# Reviewing a nanobody against a viral thioredoxin domain

The binder covers a mostly helical surface of a thioredoxin domain-containing protein from a viral metagenome. An acidic stretch of one helix runs beside a hydrophobic patch, with a histidine and a lysine at the edge. All structures and outcomes here come from computation, and none from experiment.

Target sequence: MATMYFFTSPTCSPCKAVKPVISELTEDHTNFQWINIDITADPGNITKMYKVTHVPTMVAVHNGTEVGRHSGTQLMGYFALAKRLSSTLPR

Starting nanobody: EVQLVESGGGLVQAGGSLGLSCSASGLVSRILGMGWYRQAPGKQREFVARIRLDGFTRYADTVKGRFTISRDNAKNTVYLQMNSLKPEDTAVYYCSSKDLDGNEYWGQGTLVTVSS

A model of the two together, with the target as the first chain:
Amino acid sequence: MATMYFFTSPTCSPCKAVKPVISELTEDHTNFQWINIDITADPGNITKMYKVTHVPTMVAVHNGTEVGRHSGTQLMGYFALAKRLSSTLPR
Amino acid sequence: EVQLVESGGGLVQAGGSLGLSCSASGLVSRILGMGWYRQAPGKQREFVARIRLDGFTRYADTVKGRFTISRDNAKNTVYLQMNSLKPEDTAVYYCSSKDLDGNEYWGQGTLVTVSS
Repeated sequence: MATMYFFTSPTCSPCKAVKPVISELTEDHTNFQWINIDITADPGNITKMYKVTHVPTMVAVHNGTEVGRHSGTQLMGYFALAKRLSSTLPR
Repeated sequence: EVQLVESGGGLVQAGGSLGLSCSASGLVSRILGMGWYRQAPGKQREFVARIRLDGFTRYADTVKGRFTISRDNAKNTVYLQMNSLKPEDTAVYYCSSKDLDGNEYWGQGTLVTVSS
């Protein structure tokens, strides 16, 4: 199971700046489970579980094990993270 | 602003091959990805292929193994090599792009006709 968590908040201006890249990745990688977490409304405590302290943050998980993460507005990092998660999957 | 111009469409017999190209101009440094959609008469526009800024490619199931998308960054041009063409591939093929702000751009289309 390949899961991509994307952590944001409602007032996060940098989150808006990365949204087009996240949208592109979501369309391209439909075999990932995409989970958006609002860090201000997280009853499952996923934010705390992965110790996310900054938004936007993307955390890639394969079979329950974190394989990488990327934060901020350096857009190529989100592409690289998606490629890394994709490489953990069978052909 | 990004402008897209397609070329390479035409008439081809079933089983044949055809290459399309799409040249981008304007603010090309902000492009996230480029791709192809197609629309047959009376049908909804459908996804064909996309190539992303980092080189990742994606294809519709109906064209996998027959079509190949590629890019020449120096020319800001994407190509769609179409092999083993079928009459069902007959359509107007549109180039599209998405930029860093979420804007989508479309070409005017190029007609591909595959005769049996």

Numbering is sequential along each chain, not an antibody scheme. The target's acidic residues are E24, E27 and D28, followed by H29 in a loop. Its hydrophobic patch includes P20, V21, L75, M76 and F79, with K83 alongside. Every mutation is in the binder and is made on the running best, initially the starting nanobody.

## D54→K and L100→F

Under D54→K and L100→F, predicted binding is far worse. Originally, D54 in CDR2 rests against target F79 and K83, with a backbone hydrogen bond to K83, while L100 in CDR3 meets target L75. The variant has no reliable pose. A lysine may repel K83, or a phenylalanine may crowd L75, but the effects cannot be separated.

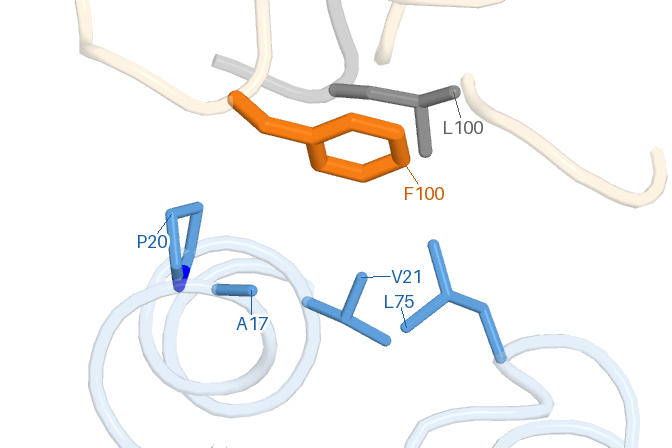
L100→F near target A17, P20, V21 and L75, with the old side chain gray, the new one orange and target residues blue. Each close-up shows one of several predicted models, with close polar atoms joined by dashes; the discussion ignores those that don't recur across predictions.

## R52→T

Here R52→T sharply lowers predicted binding. R52 in CDR2 lies against target E24 and F79, forms a salt bridge with D28 and hydrogen-bonds to H29. With threonine, the model cannot place the binder dependably, probably because a short, neutral side chain cannot span those partners.

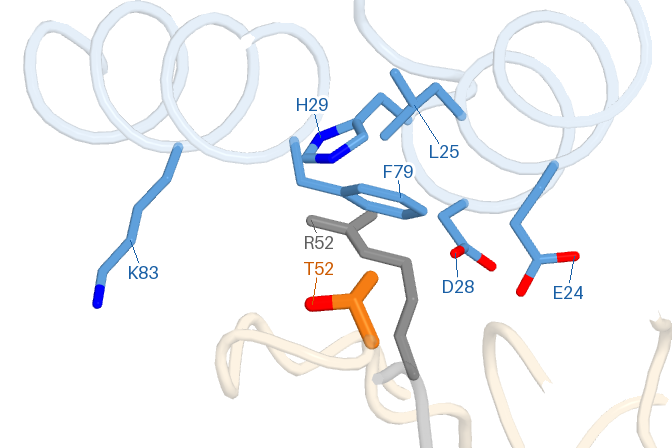
R52→T with target E24, D28, H29 and F79.

## R52→H

In this model, R52→H appears to leave the binder much worse at binding the target. No trustworthy pose emerges. Histidine can hydrogen-bond, but it is shorter than arginine and mostly uncharged, so it likely substitutes poorly in the salt bridge to target D28.

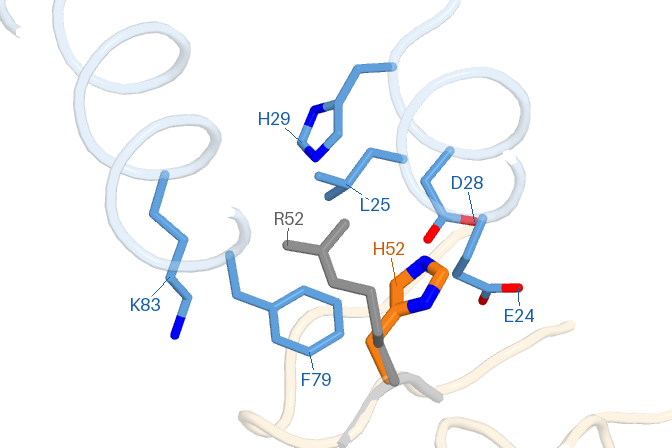
R52→H laid onto the earlier pose, with target E24, D28, H29 and F79.

## D54→F and K98→R

Under D54→F and K98→R, computed binding is far worse, and the pose is uncertain. K98 in CDR3 originally forms salt bridges with target E24 and E27. Arginine preserves that charge, whereas phenylalanine at 54 removes an acid beside target K83. That makes D54→F the likelier cause, though the pair does not establish it.

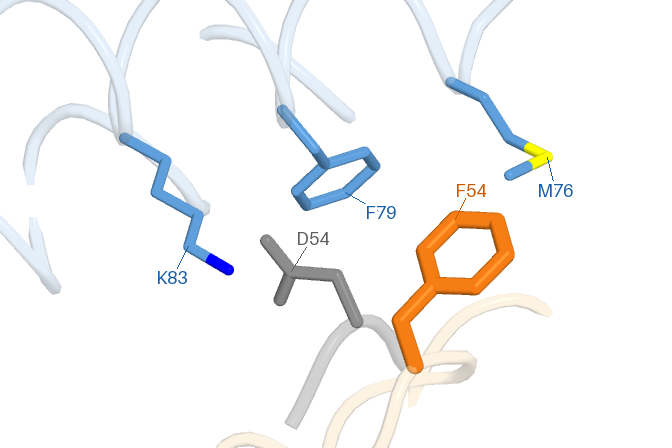
D54→F near target M76, F79 and K83.

## R50→F

Here R50→F greatly lowers predicted binding and leaves the binder's placement unresolved. R50 in CDR2 lies along target E24 and pairs with its charge. An aromatic ring offers bulk but no salt bridge, which plausibly suits this acidic spot poorly.

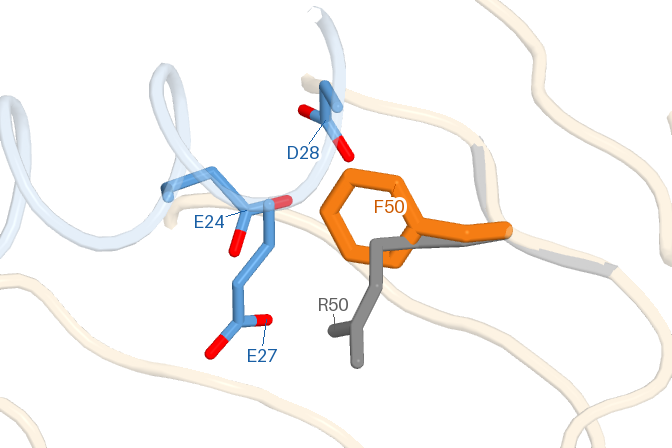
R50→F laid onto the earlier pose, with target E24, E27 and D28.

## G33→V and D54→F

In this model, G33→V with D54→F appears to leave the binder much worse at binding. G33 in CDR1 has no consistent target contact beforehand, and the variant has no credible pose. Because D54 beside target K83 is again replaced, this says little about valine itself.

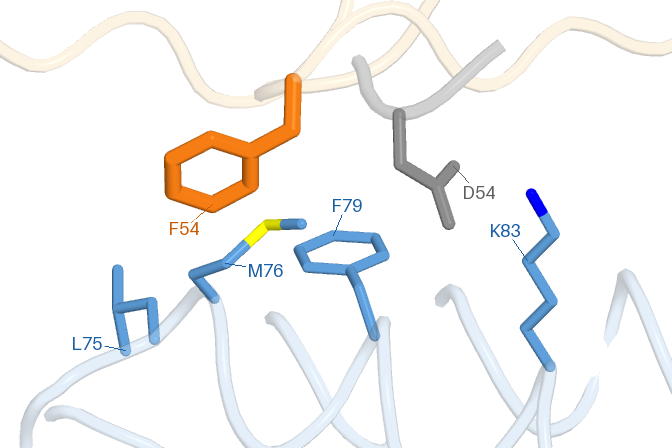
D54→F near target L75, M76, F79 and K83.

## L53→I

Under L53→I, predicted binding is essentially unaffected. This CDR2 side chain moves from target M76 to F79. One hydrophobic contact seems to replace another of similar value, and the running best keeps leucine.

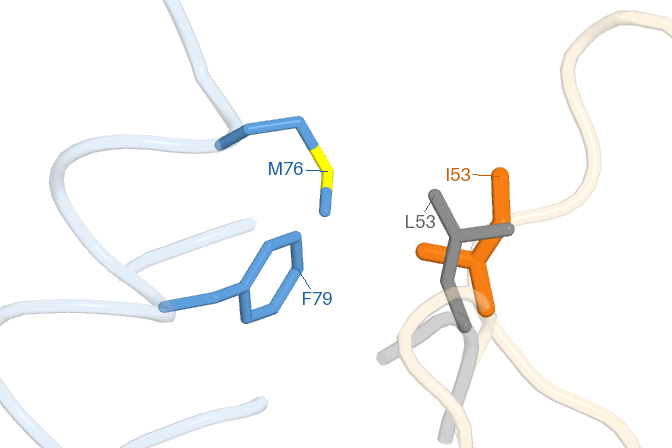
L53→I with target M76 and F79.

## F56→L

Here F56→L lowers modelled binding by a wide margin. F56 in CDR2 sits against target D28 and H29, and leucine yields no dependable pose. Hydrophobicity alone seems insufficient, so the ring's size or flat face may matter.

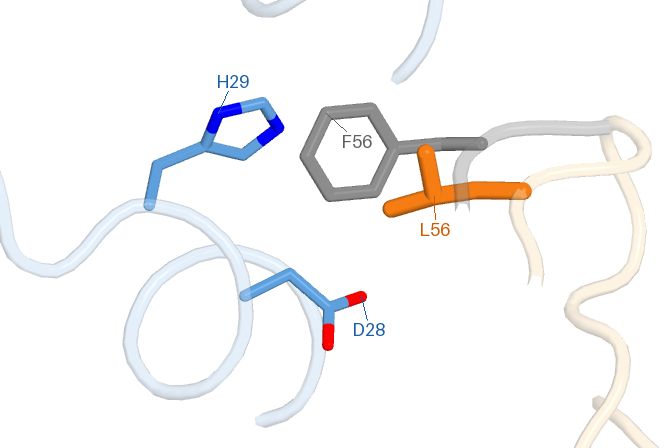
F56→L with target D28 and H29.

## L32→W and D101→G

In this model, L32→W with D101→G appears to leave the binder worse at binding. L32 in CDR1 contacts target P20, V21 and F79. Tryptophan keeps V21 and F79 but trades P20 for E24 and L75. In CDR3, glycine gives up D101's faint contact with P20.

Binder R58 gains a salt bridge to E27, while K98 loses its own and R52 no longer rests on E24. The large ring may disturb the charged contacts, although the glycine could also contribute.

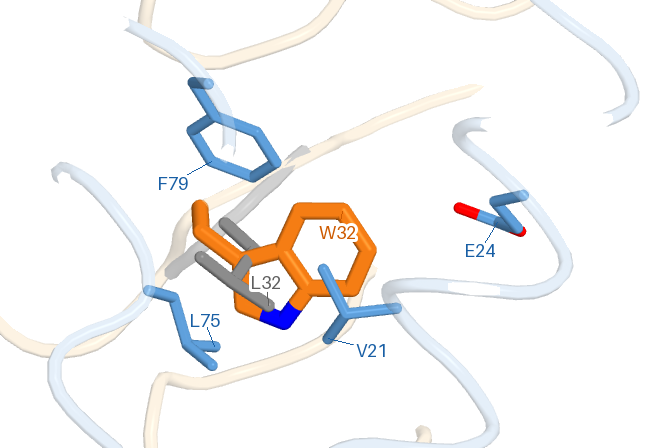
L32→W with target V21, E24, L75 and F79, the old binder laid onto the new pose.

## R52→F

Under R52→F, predicted binding is far worse, with no settled pose. A ring could in principle lie against target F79, but it cannot reproduce arginine's bonds to D28 and H29. As with threonine and histidine, losing a long, charged side chain is the likely problem.

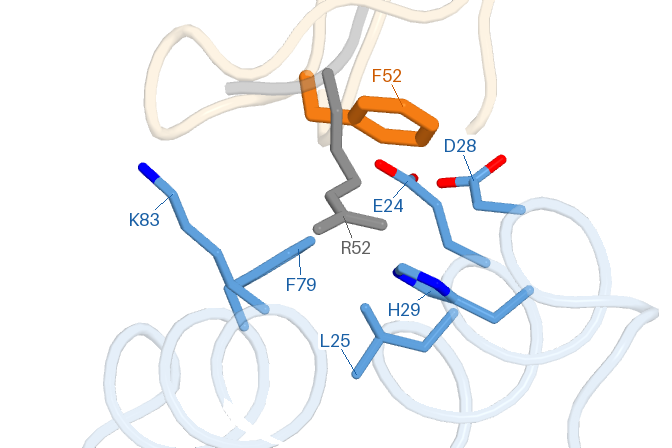
R52→F with target E24, D28, H29 and F79.

## D99→F

Here D99→F keeps predicted binding about steady. Either side chain at this CDR3 position only grazes target P20. Binder K98 gains close contact with E24, while L32 loses F79. The position seems too peripheral to reward a hydrophobic ring, and the mutation is not kept.

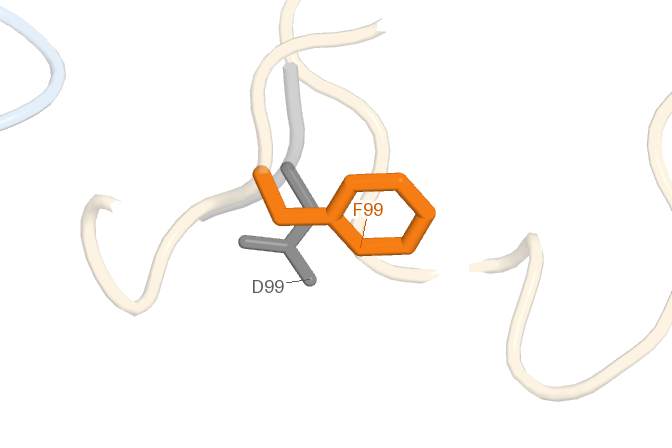
D99→F, with no target residue close enough to be drawn.

## R50→E and F56→S

In this model, R50→E with F56→S appears to leave the binder far worse at binding. The pose becomes unreliable. Glutamate replaces the salt bridge partner of target E24 with a like charge, and serine removes the ring against D28 and H29. Either could suffice, since each position has already proved sensitive alone.

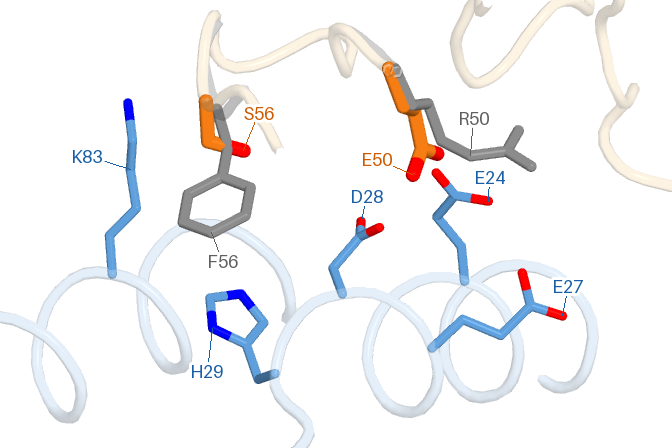
R50→E and F56→S laid onto the earlier pose, with target E24, E27, D28 and H29.

## I31→T and K98→R

Under I31→T and K98→R, predicted binding is better, and this variant becomes the running best. Position 31 in CDR1 makes no lasting target contact with either side chain. R98 retains the salt bridges to target E24 and E27, and its broad guanidinium group may serve them better.

The contacts do not clearly explain the gain, since binder L100 leaves L75 and binder E104 approaches the like-charged E27. Neither mutation can take sole credit.

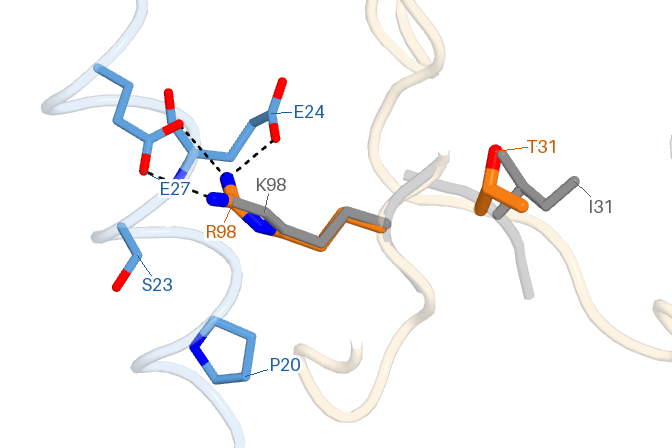
I31→T and K98→R with target P20, S23, E24 and E27.

## R52→H and D54→S

Here R52→H with D54→S steeply lowers predicted binding. H52 hydrogen-bonds to target E24 and D28 and still meets F79, but loses the D28 salt bridge and the contacts with L25 and H29. S54 keeps F79 but gives up K83, with which D54 forms a salt bridge in the running best.

Binder F56 shifts from H29 toward F79 and K83, and R98 picks up S23. The new contacts apparently cannot replace the lost charge pairs.

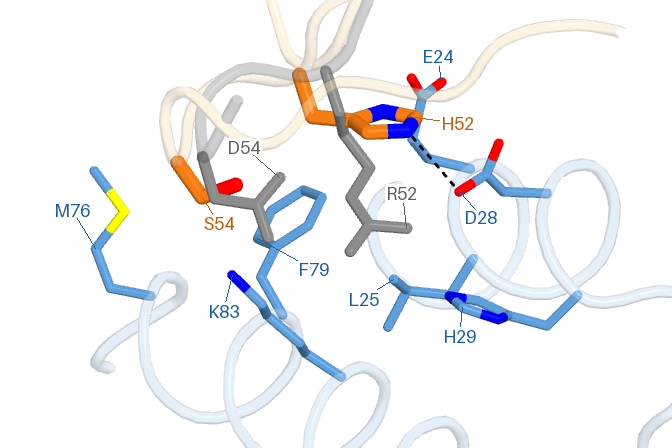
R52→H and D54→S with target E24, D28, H29, F79 and K83.

## R98→L

In this model, R98→L appears to leave the binder much worse at binding. Leucine cannot form the salt bridges to target E24 and E27, and no convincing pose remains. Lysine and arginine both support this contact, which points to positive charge as the requirement.

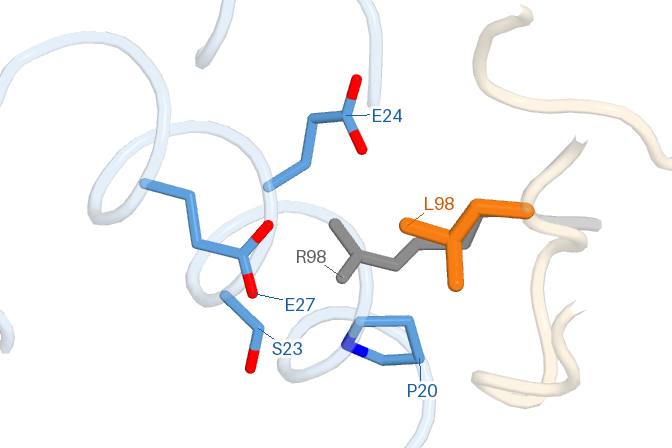
R98→L with target P20, S23, E24 and E27.

## F56→E

Under F56→E, computed binding is far worse. The side chain leaves target D28 and H29 and forms a salt bridge with K83, while binder D54 loses its own bridge to that lysine. R52 gains close contact with D28. The variant seems merely to exchange partners for K83 while sacrificing the aromatic contact.

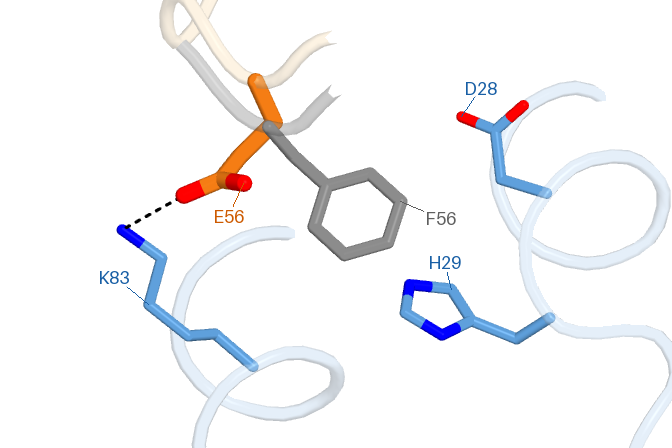
F56→E with target D28, H29 and K83.

## G33→S

Here G33→S raises predicted binding and joins the running best. Glycine only brushes target E24, whereas serine hydrogen-bonds to it. A small hydroxyl group plausibly supplies the acid with another partner at little cost in space.

Binder L32 shifts from P20 to E24, R58 gains a salt bridge with E27, and L100 returns to L75. L53 loses M76, and binder E104 moves away from E27. These adjustments may share in the gain.

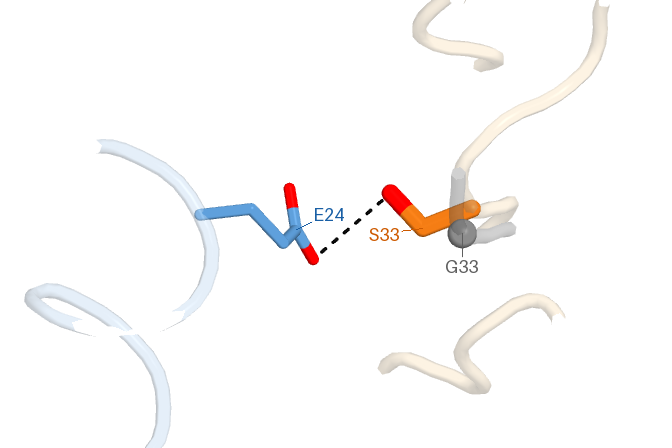
G33→S with target E24.

## D54→F and G55→H

In this model, D54→F with G55→H appears to leave the binder worse at binding. F54 spreads over target L75, M76 and F79 but forfeits the K83 salt bridge. Neighboring position 55 has no regular target contact as glycine or histidine.

Binder R52 gains salt bridges to E24 and E27 but loses its hydrogen bond to H29. F56 leaves D28, and L32 trades F79 for P20. The added hydrophobic contact may come at the expense of CDR2's fit, though replacing glycine could also strain the loop.

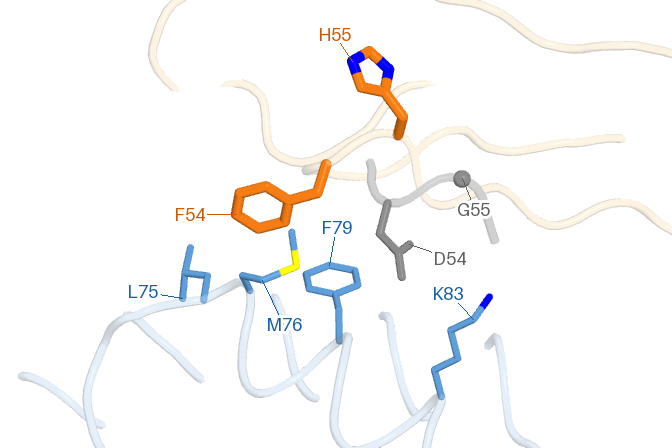
D54→F and G55→H with target L75, M76, F79 and K83.

## The resulting design

The best design overall carries I31→T, G33→S and K98→R. It is predicted to bind better than the start, with moderate confidence in the modelled interface.

Final nanobody: EVQLVESGGGLVQAGGSLGLSCSASGLVSRTLSMGWYRQAPGKQREFVARIRLDGFTRYADTVKGRFTISRDNAKNTVYLQMNSLKPEDTAVYYCSSRDLDGNEYWGQGTLVTVSS

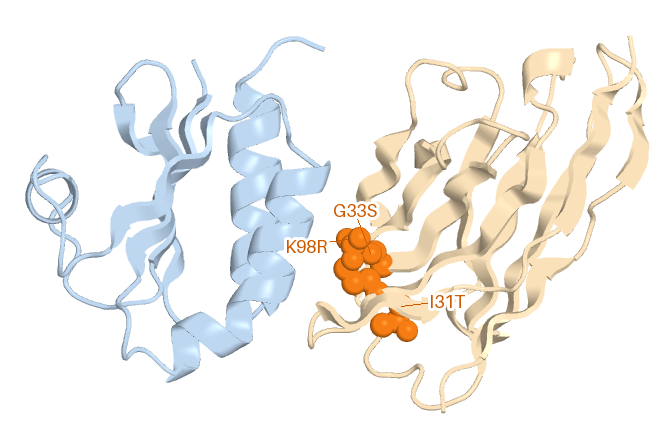
The final complex, with the target pale blue, the binder pale orange and side chains that differ from the start as orange spheres.

## What this target wants

The predictions favor positive charge facing the target's acidic helix. Binder R50 pairs with E24, R98 with E24 and E27, and R58 with E27 and D28, though R58 is untested by mutation. R52 links D28, H29 and F79, and none of its tested replacements is tolerated. A small hydrogen-bond donor, serine at 33, adds a further partner for E24.

Around those charges, the predictions favor phenylalanine at binder 56 against target D28 and H29, and medium aliphatic side chains on the hydrophobic patch: L32, L100, and leucine or isoleucine at 53. Aspartate at 54 beside target K83 is the safer choice, although all its replacements come paired with other mutations.

The predictions argue against removing the positive charge at binder 50, 52 or 98, or giving up the ring at 56. Extra aromatic bulk brings no modelled benefit in any variant, even where it reaches more of the hydrophobic patch.